Student: Which surface does this 93-residue minibinder cover on its target, a bacterial HTH hxlR-type domain-containing protein?

The target is: MHTFKGKEYPCCTSLTMGVIGGKWKTVIIYHLIEGPLRYSELRKQMPSVTERTLSLQLKTLESDGIIDRKVYTTKPPLKVEYMLTDLGKSLIPLINAIADWGRKADEV

The starting binder is: LEREIRRLARARTRRSLKRLLRLLRRILDEGLVEDDDVIDIVHWATRLANDALGIAPDEEFDDDDEGSDAAVQAVFDYIEATLDEIVEALRAR

Backbone model:
Amino acid sequence: MHTFKGKEYPCCTSLTMGVIGGKWKTVIIYHLIEGPLRYSELRKQMPSVTERTLSLQLKTLESDGIIDRKVYTTKPPLKVEYMLTDLGKSLIPLINAIADWGRKADEV
Amino acid sequence: LEREIRRLARARTRRSLKRLLRLLRRILDEGLVEDDDVIDIVHWATRLANDALGIAPDEEFDDDDEGSDAAVQAVFDYIEATLDEIVEALRAR
């Protein structure tokens, strides 16, 4: 058994898929590679996603320690940005490999 | 839609927050506002509402215990402070 953030996984591959698997998590991480983004900026990169789904994916990535959010304390409306943690940045080579494979598959 | 948002915000109950959350999600999902600042306002309101409604620690809080709904009231405070921006963006459609 392998453990990450208090969850148990039967193998290393299942651990990784528990963290980044699904339709949107890798896409979110990919768009944060260049720096922090607002919710509206992330949503524009994923036009078919519902608010509930995107919000859940962001919350899960936060809980797993892959992204942070920064809430500014100025008067409403509050500004919120999402960014990769150091752990999230360690996924960048993997995310780039996924994107590279996808680019080559599109040519075929 | 504008009038319904105002009515639900005035009620300031857990039930009205659930209904308001559904309307806020609809605003985002149907693209009823295009201003990035307003989109972020509505998103943050849905996030706060989800947290407040999902942190119901006990079924007895439905028995009108004023102290048990502080998180819900904080969400309504945020919505009230941003309501004019939301309504104006809906009208600009």
């Amino acid at each position: 058994m392998h453990t990450f953030k208090g969850k148990e996984y039967p193998c290393c591959t299942s651990l990784t898929m528990g963290v980044i698997g699904g339709k949107w998590k890798t896409v979110i991480i990919y768009h944060l590679i260049e720096g922090p983004l607002r919710y509206s900026e992330l949503r524009k990169q994923m036009p078919s996603v519902t608010e509930r789904t995107l919000s859940l994916q962001l919350k899960t990535l936060e809980s797993d320690g892959i992204i942070d959010r920064k809430v500014y304390t100025t008067k409403p409306p509050l500004k919120v940005e999402y960014m990769l943690t150091d752990l999230g940045k360690s996924l960048i080579p993997l995310i780039n490999a996924i994107a590279d494979w996808g680019r080559k598959a599109d040519e075929v | 839609l504008e009038r319904e948002i105002r009515r639900l915000a005035r009620a300031r109950t857990r039930r009205s927050l659930k209904r308001l959350l559904r309307l806020l999600r609809r605003i985002l999902d149907e693209g009823l506002v295009e201003d990035d600042d307003v989109i972020d306002i509505v998103h943050w309101a849905t996030r706060l509402a989800n947290d407040a409604l999902g942190i119901a620690p006990d079924e007895e809080f439905d028995d009108d215990d004023e102290g048990s709904d502080a998180a819900v009231q904080a969400v309504f405070d945020y919505i009230e402070a941003t309501l004019d921006e939301i309504v104006e963006a809906l009208r600009a459609r």

Tutor: It covers a helical face rich in arginine and lysine, plus neighbouring strands and a loop bearing the target's Pro76, Pro77 and Leu78. Binder helix 3 supplies most contacts, flanked by helices 2 and 4. Every structure and binding outcome here is computed, not measured.

Student: What about Arg25 to Gly, Leu28 to Tyr and Asp29 to Gln, in helix 2?

Tutor: All three original residues touch target Glu51, Arg25 through a salt bridge. Predicted binding is reduced. Only Tyr28 keeps steady contact, and binder Thr46 also loses target Glu51, suggesting a looser hold there.

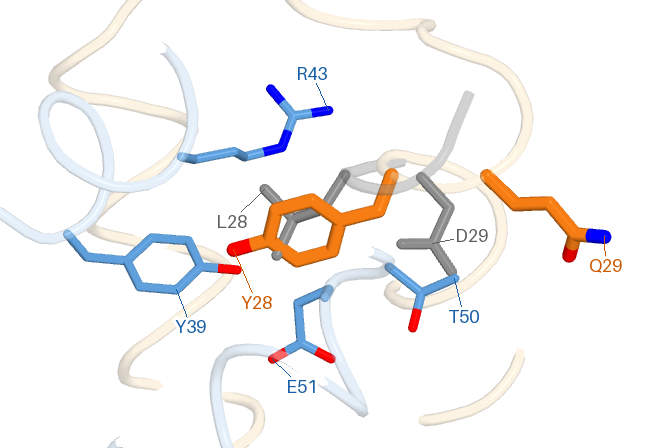
Leu28 to Tyr and Asp29 to Gln near target Tyr39 and Glu51, with old side chains gray, new ones orange and target residues blue. In every panel, a dashed line is a polar contact in that particular model; the text follows the consensus of the predictions, so the two can differ.

Student: And Asp37 to Tyr, Asp40 to Val and Asp51 to Gln, in helix 3?

Tutor: The first two aspartates pair with target Arg38, the third with target Lys59. The candidate ranks far lower and has no reliable placement, plausibly because three salt bridges disappear together.

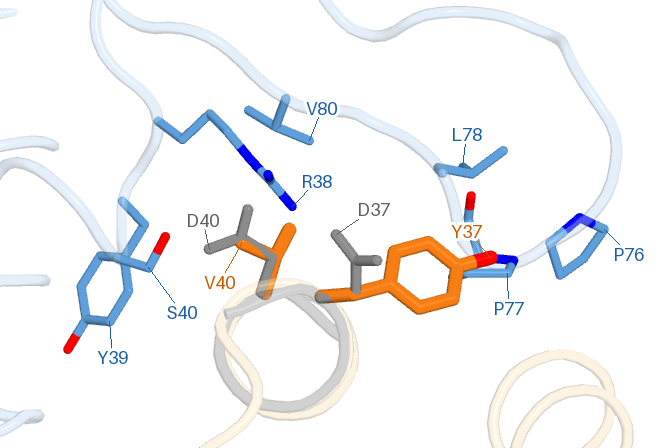
Asp40 to Val and Asp37 to Tyr, overlaid on the earlier pose, near target Arg38.

Student: Arg47 to Tyr?

Tutor: This helix 3 arginine pairs with target Glu62 but sits near positively charged target Arg69. Predicted binding is improved, making this the running best. Tyrosine lies against Arg69 and hydrogen-bonds to it, probably replacing repulsion with attraction.

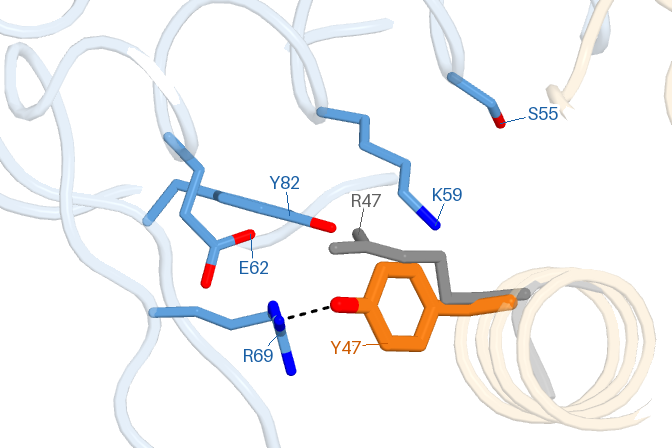
Arg47 to Tyr beside target Glu62 and Arg69.

Student: Glu85 to Arg, in helix 4?

Tutor: Glu85 has no lasting target contact. The edit is predicted to be harmless, but is not kept. Arginine only grazes target Pro77, so its charge probably matters little.

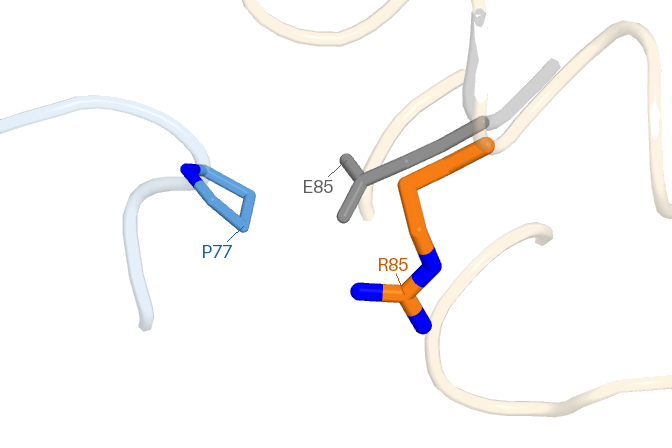
Glu85 to Arg near target Pro77.

Student: How about Asp29 to Leu with Asp36 to Asn?

Tutor: Asp29 hydrogen-bonds to the backbone of target Glu51, while Asp36, in helix 3, pairs with target Lys44. This is expected to be a weaker binder. Leu29 loses contact and Asn36 merely rests against target Ser40; either lost polar interaction could be responsible.

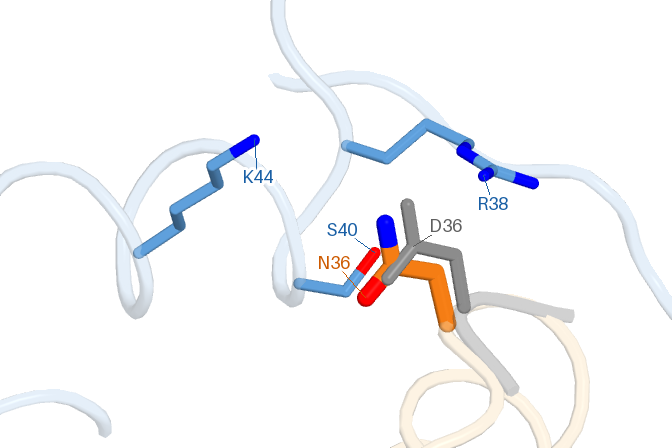
Asp36 to Asn near target Ser40 and Lys44.

Student: Asp40 to Leu with Tyr47 to Phe?

Tutor: Asp40 engages the target's Arg38 and Ser40 backbone, and Tyr47 its Arg69. Predicted binding is sharply reduced, with no dependable docking. Neither new side chain can hydrogen-bond, which may explain it.

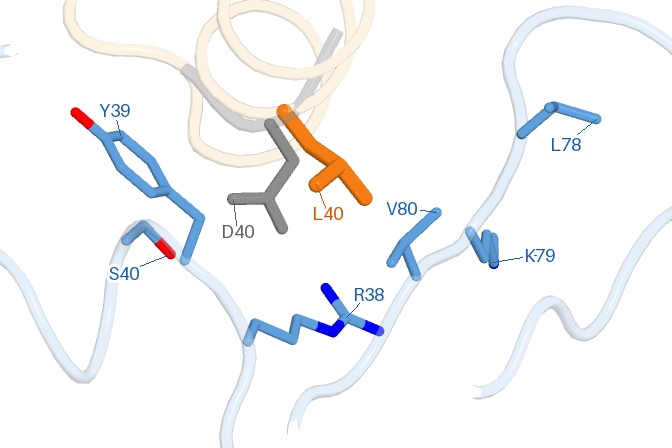
Asp40 to Leu near target Arg38 and Ser40.

Student: What of His43 to Glu, Tyr47 to Asp and Glu85 to Met?

Tutor: His43, in helix 3, touches target Tyr39 and Tyr82; Tyr47 meets target Arg69; Glu85 is free. Predicted binding is essentially unchanged, and the running best stays. Asp47 bridges to target Lys59 and Arg69, and Met85 reaches target Pro77, but Glu43 approaches target Glu51, where repulsion may cancel the gains.

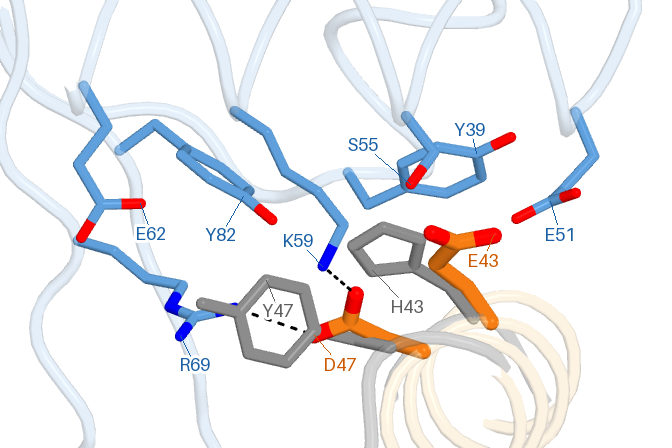
His43 to Glu and Tyr47 to Asp near target Glu51, Lys59 and Arg69.

Student: Asp36 to Glu with Glu60 to Thr?

Tutor: Asp36 pairs with target Lys44, and loop residue Glu60 with target Arg52. The candidate ranks lower. Glu36 preserves its salt bridge while Thr60 loses contact, making the loop edit the likelier cause.

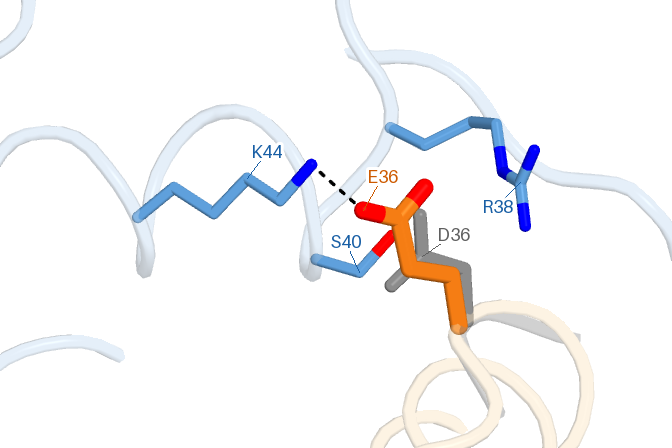
Asp36 to Glu beside target Ser40 and Lys44.

Student: Gly31 to Asn, Asp40 to Glu and Asp58 to Ala?

Tutor: In the binder's loops, Gly31 has no steady partner and Asp58 touches target Leu56; Asp40 holds target Arg38 and Ser40. The combination is predicted to be harmful. Asn31 hydrogen-bonds to target Arg43 and Glu40 keeps both partners, but Ala58 loses contact and binder Trp44 leaves target Val71. Those losses may outweigh the gains.

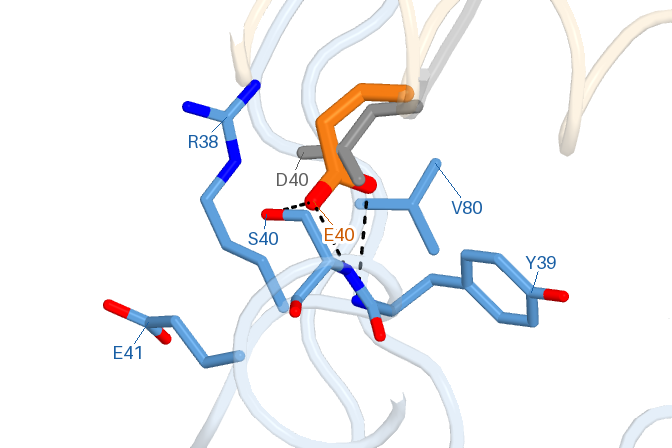
Asp40 to Glu near target Arg38, Tyr39 and Ser40.

Student: What does Arg25 to Asp do?

Tutor: Arg25 pairs with target Glu51 while lying against target Arg52. Predicted binding is reduced. Aspartate puts negative charge beside Glu51, presumably turning attraction into repulsion.

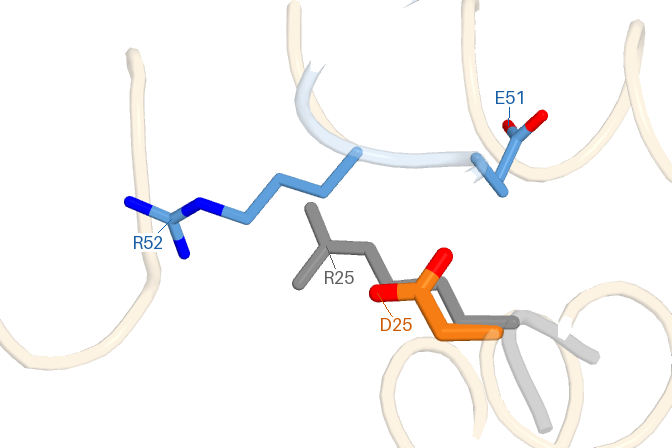
Arg25 to Asp near target Glu51 and Arg52.

Student: Asp40 to Lys with Tyr78 to Phe?

Tutor: Asp40 pairs with target Arg38, and Tyr78, in helix 4, rests on target Leu78. This is expected to be a much weaker binder, its position uncertain. Lysine facing arginine is a plausible cause.

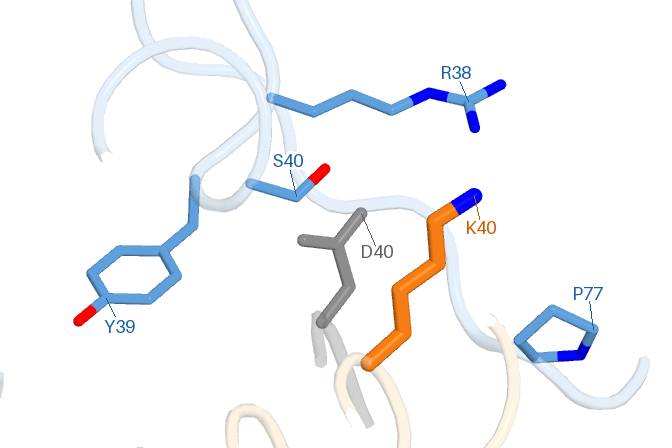
Asp40 to Lys near target Arg38 and Ser40.

Student: And the binder's Asp51 to Glu?

Tutor: Asp51 forms a salt bridge with target Lys59. Predicted binding is about the same, so aspartate stays. Glutamate makes the same bridge, suggesting either length fits.

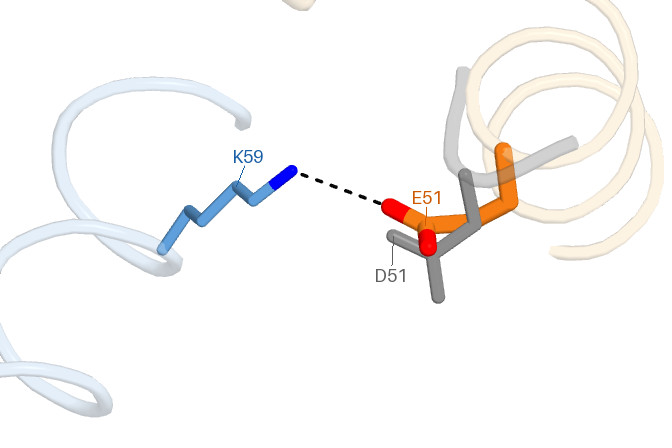
Binder Asp51 to Glu beside target Lys59.

Student: Asp40 to Ser with Asp51 to Phe?

Tutor: These acids pair with target Arg38 and Lys59, respectively. The candidate ranks far lower, and no convincing complex emerges. Losing both charge pairs probably unseats helix 3.

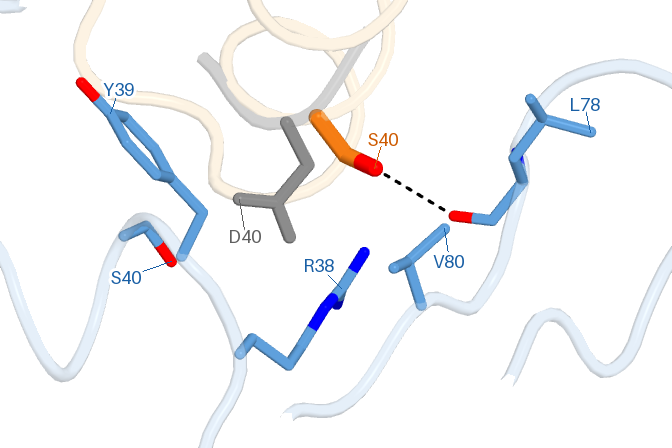
Asp40 to Ser near target Arg38 and Ser40.

Student: Asp40 to Leu, Asp51 to His and Asp58 to Ala?

Tutor: The aspartates meet target Arg38, Lys59 and Leu56, in that order. Predicted binding is greatly reduced. The placement is too uncertain to read contacts, but removing three acids likely suits this positive surface poorly.

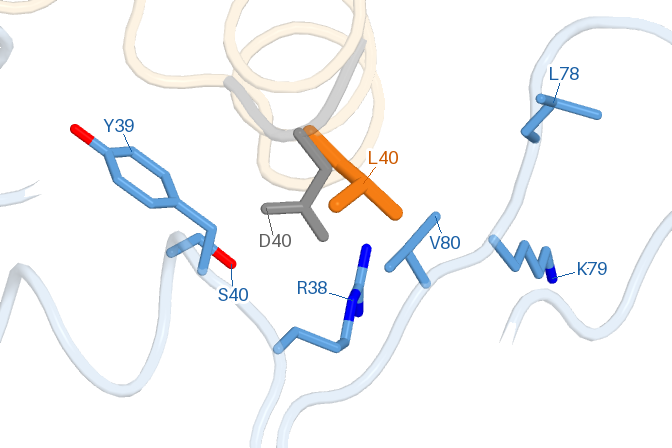
Asp40 to Leu, overlaid on the earlier pose, near target Arg38 and Ser40.

Student: What about Asp36 to Tyr with Tyr47 to Asp?

Tutor: Asp36 pairs with target Lys44, and Tyr47 hydrogen-bonds to target Arg69. The candidate ranks lower and docks differently. Tyr36 reaches target Tyr39, Arg43 and Glu51, while Asp47 only touches target Lys59. The bulky ring may shift the binder, denying Asp47 its earlier salt bridges.

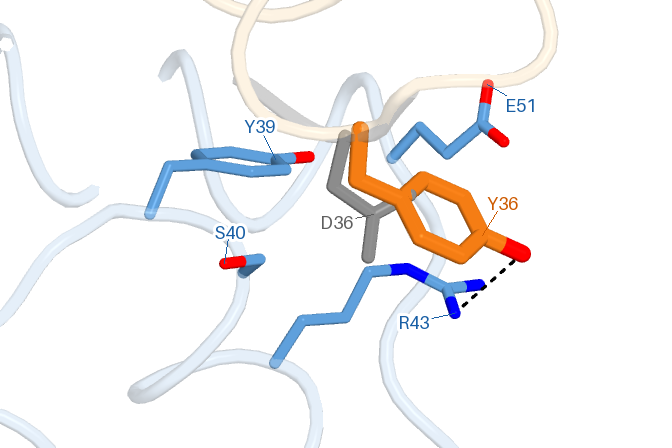
Asp36 to Tyr near target Tyr39 and Arg43, with the old binder overlaid on the new pose.

Student: Asp29 to Glu, Ile39 to Val and Asp40 to Tyr?

Tutor: Asp29 touches target Thr50 and Glu51, Ile39 in helix 3 lies against target Tyr39 and Ser40, and Asp40 pairs with target Arg38. Together the edits are predicted to be very harmful, leaving no trustworthy pose. Every candidate without an acid at binder position 40 behaves this way, implicating that loss, though it always accompanies other edits.

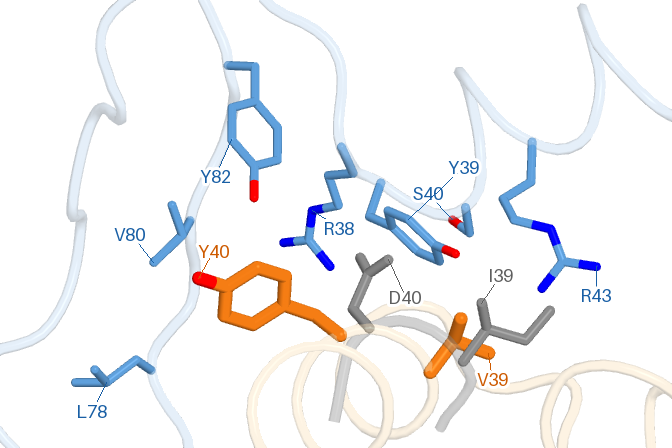
Asp40 to Tyr and Ile39 to Val near target Arg38, Tyr39 and Ser40.

Student: Trp44 to Gln with Thr46 to Lys, both in helix 3?

Tutor: Trp44 covers target Arg69, Val71, Leu78 and Val80, and Thr46 hydrogen-bonds to target Glu51. This is expected to be a stronger binder and becomes the running best. Gln44 hydrogen-bonds to Arg69, and Lys46 takes over the Glu51 salt bridge from binder Arg25. Binder Asp29 switches to target Arg52. Better polar pairing may outweigh the lost ring, though neither edit can be credited alone.

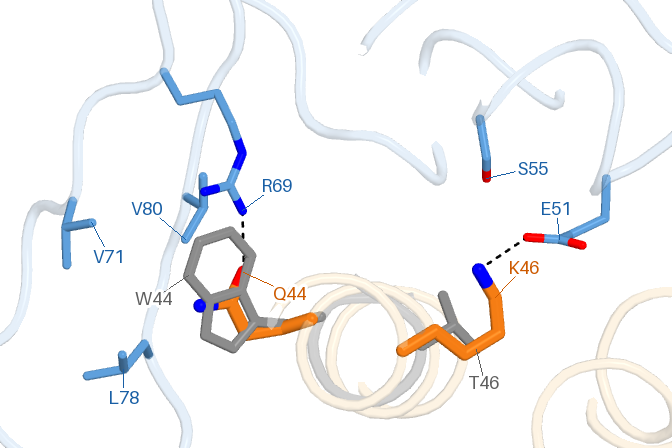
Trp44 to Gln and Thr46 to Lys near target Arg69 and Glu51.

Student: Asp37 to Glu, Tyr78 to Phe and Thr82 to Val?

Tutor: Asp37 pairs with target Arg38, while Tyr78 and Thr82 in helix 4 lean on the target's proline-bearing loop. The candidate ranks higher and is carried forward. Glu37 hydrogen-bonds to the backbone of target Leu78, Phe78 touches that leucine, and Val82 meets target Pro76. Binder Ile41 and Gln44 also reach Leu78, suggesting a better fit around this nonpolar loop.

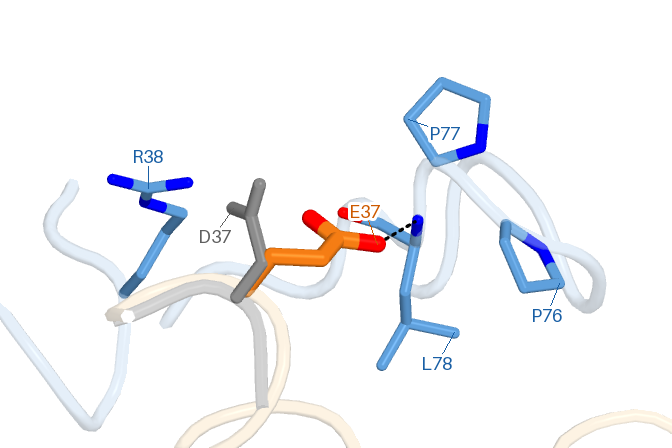
Asp37 to Glu near target Arg38, Pro77 and Leu78.

Student: Val33 to Ile, Glu37 to Asp and Asn50 to Glu?

Tutor: Glu37 touches target Pro77 and Leu78; Val33 in a loop and Asn50 in helix 3 lack steady contacts. Predicted binding is improved, and the edits are kept. Asp37 regains target Arg38, and binder His43 switches its hydrogen bond from target Tyr82 to Ser55. Ile33 and Glu50 remain without partners, so the contacts do not clearly explain the gain.

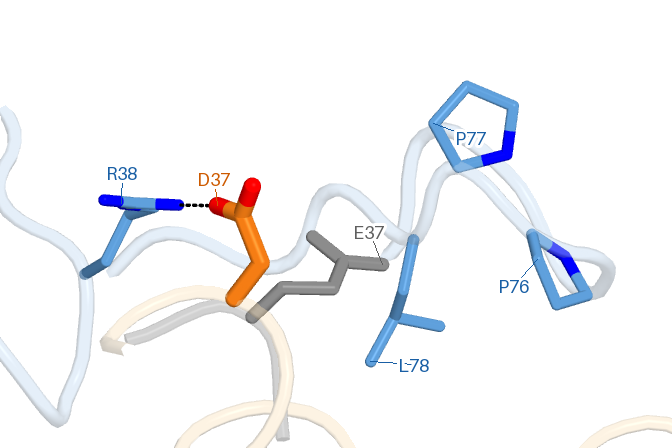
Glu37 to Asp near target Arg38, Pro77 and Leu78.

Student: Which design is best overall?

Tutor: That last candidate, which ranks far higher than the start and has a confidently predicted interface: LEREIRRLARARTRRSLKRLLRLLRRILDEGLIEDDDVIDIVHQAKYLAEDALGIAPDEEFDDDDEGSDAAVQAVFDFIEAVLDEIVEALRAR

It carries Val33 to Ile, Trp44 to Gln, Thr46 to Lys, Arg47 to Tyr, Asn50 to Glu, Tyr78 to Phe and Thr82 to Val.

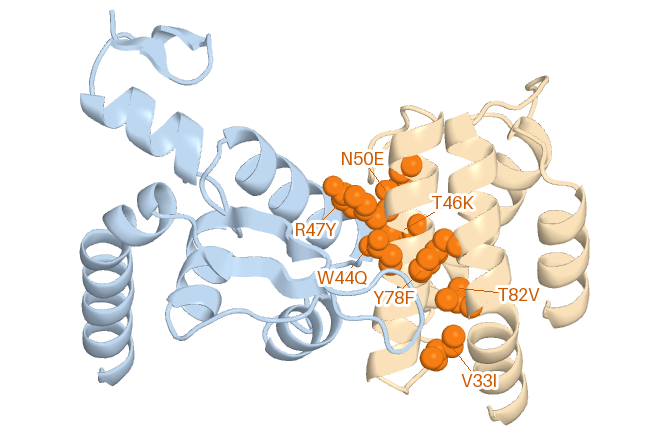
The final complex, with the target pale blue, the binder pale orange and side chains differing from the start as orange spheres.

Student: So what does this target want from a binder?

Tutor: The predictions favor acids facing its positive residues, above all binder Asp40 against target Arg38 and Ser40. Binder Asp36 and Asp37 pair with target Lys44 and Arg38, and binder Asp29 and Glu60 with target Arg52.

They also favor neutral hydrogen-bonding side chains, Tyr47 and Gln44, beside target Arg69, and a positive partner such as Lys46 for target Glu51. Binder Ile39 and His43 cover target Tyr39, while nonpolar Ile41, Phe78 and Val82 meet the target's loop. Among the retained edits, only Tyr47 shows its predicted benefit in isolation.

The predictions argue against removing the acid at binder position 40, stripping other acids that face the target, and placing arginine at position 47 or aspartate at position 25, where each meets a like charge.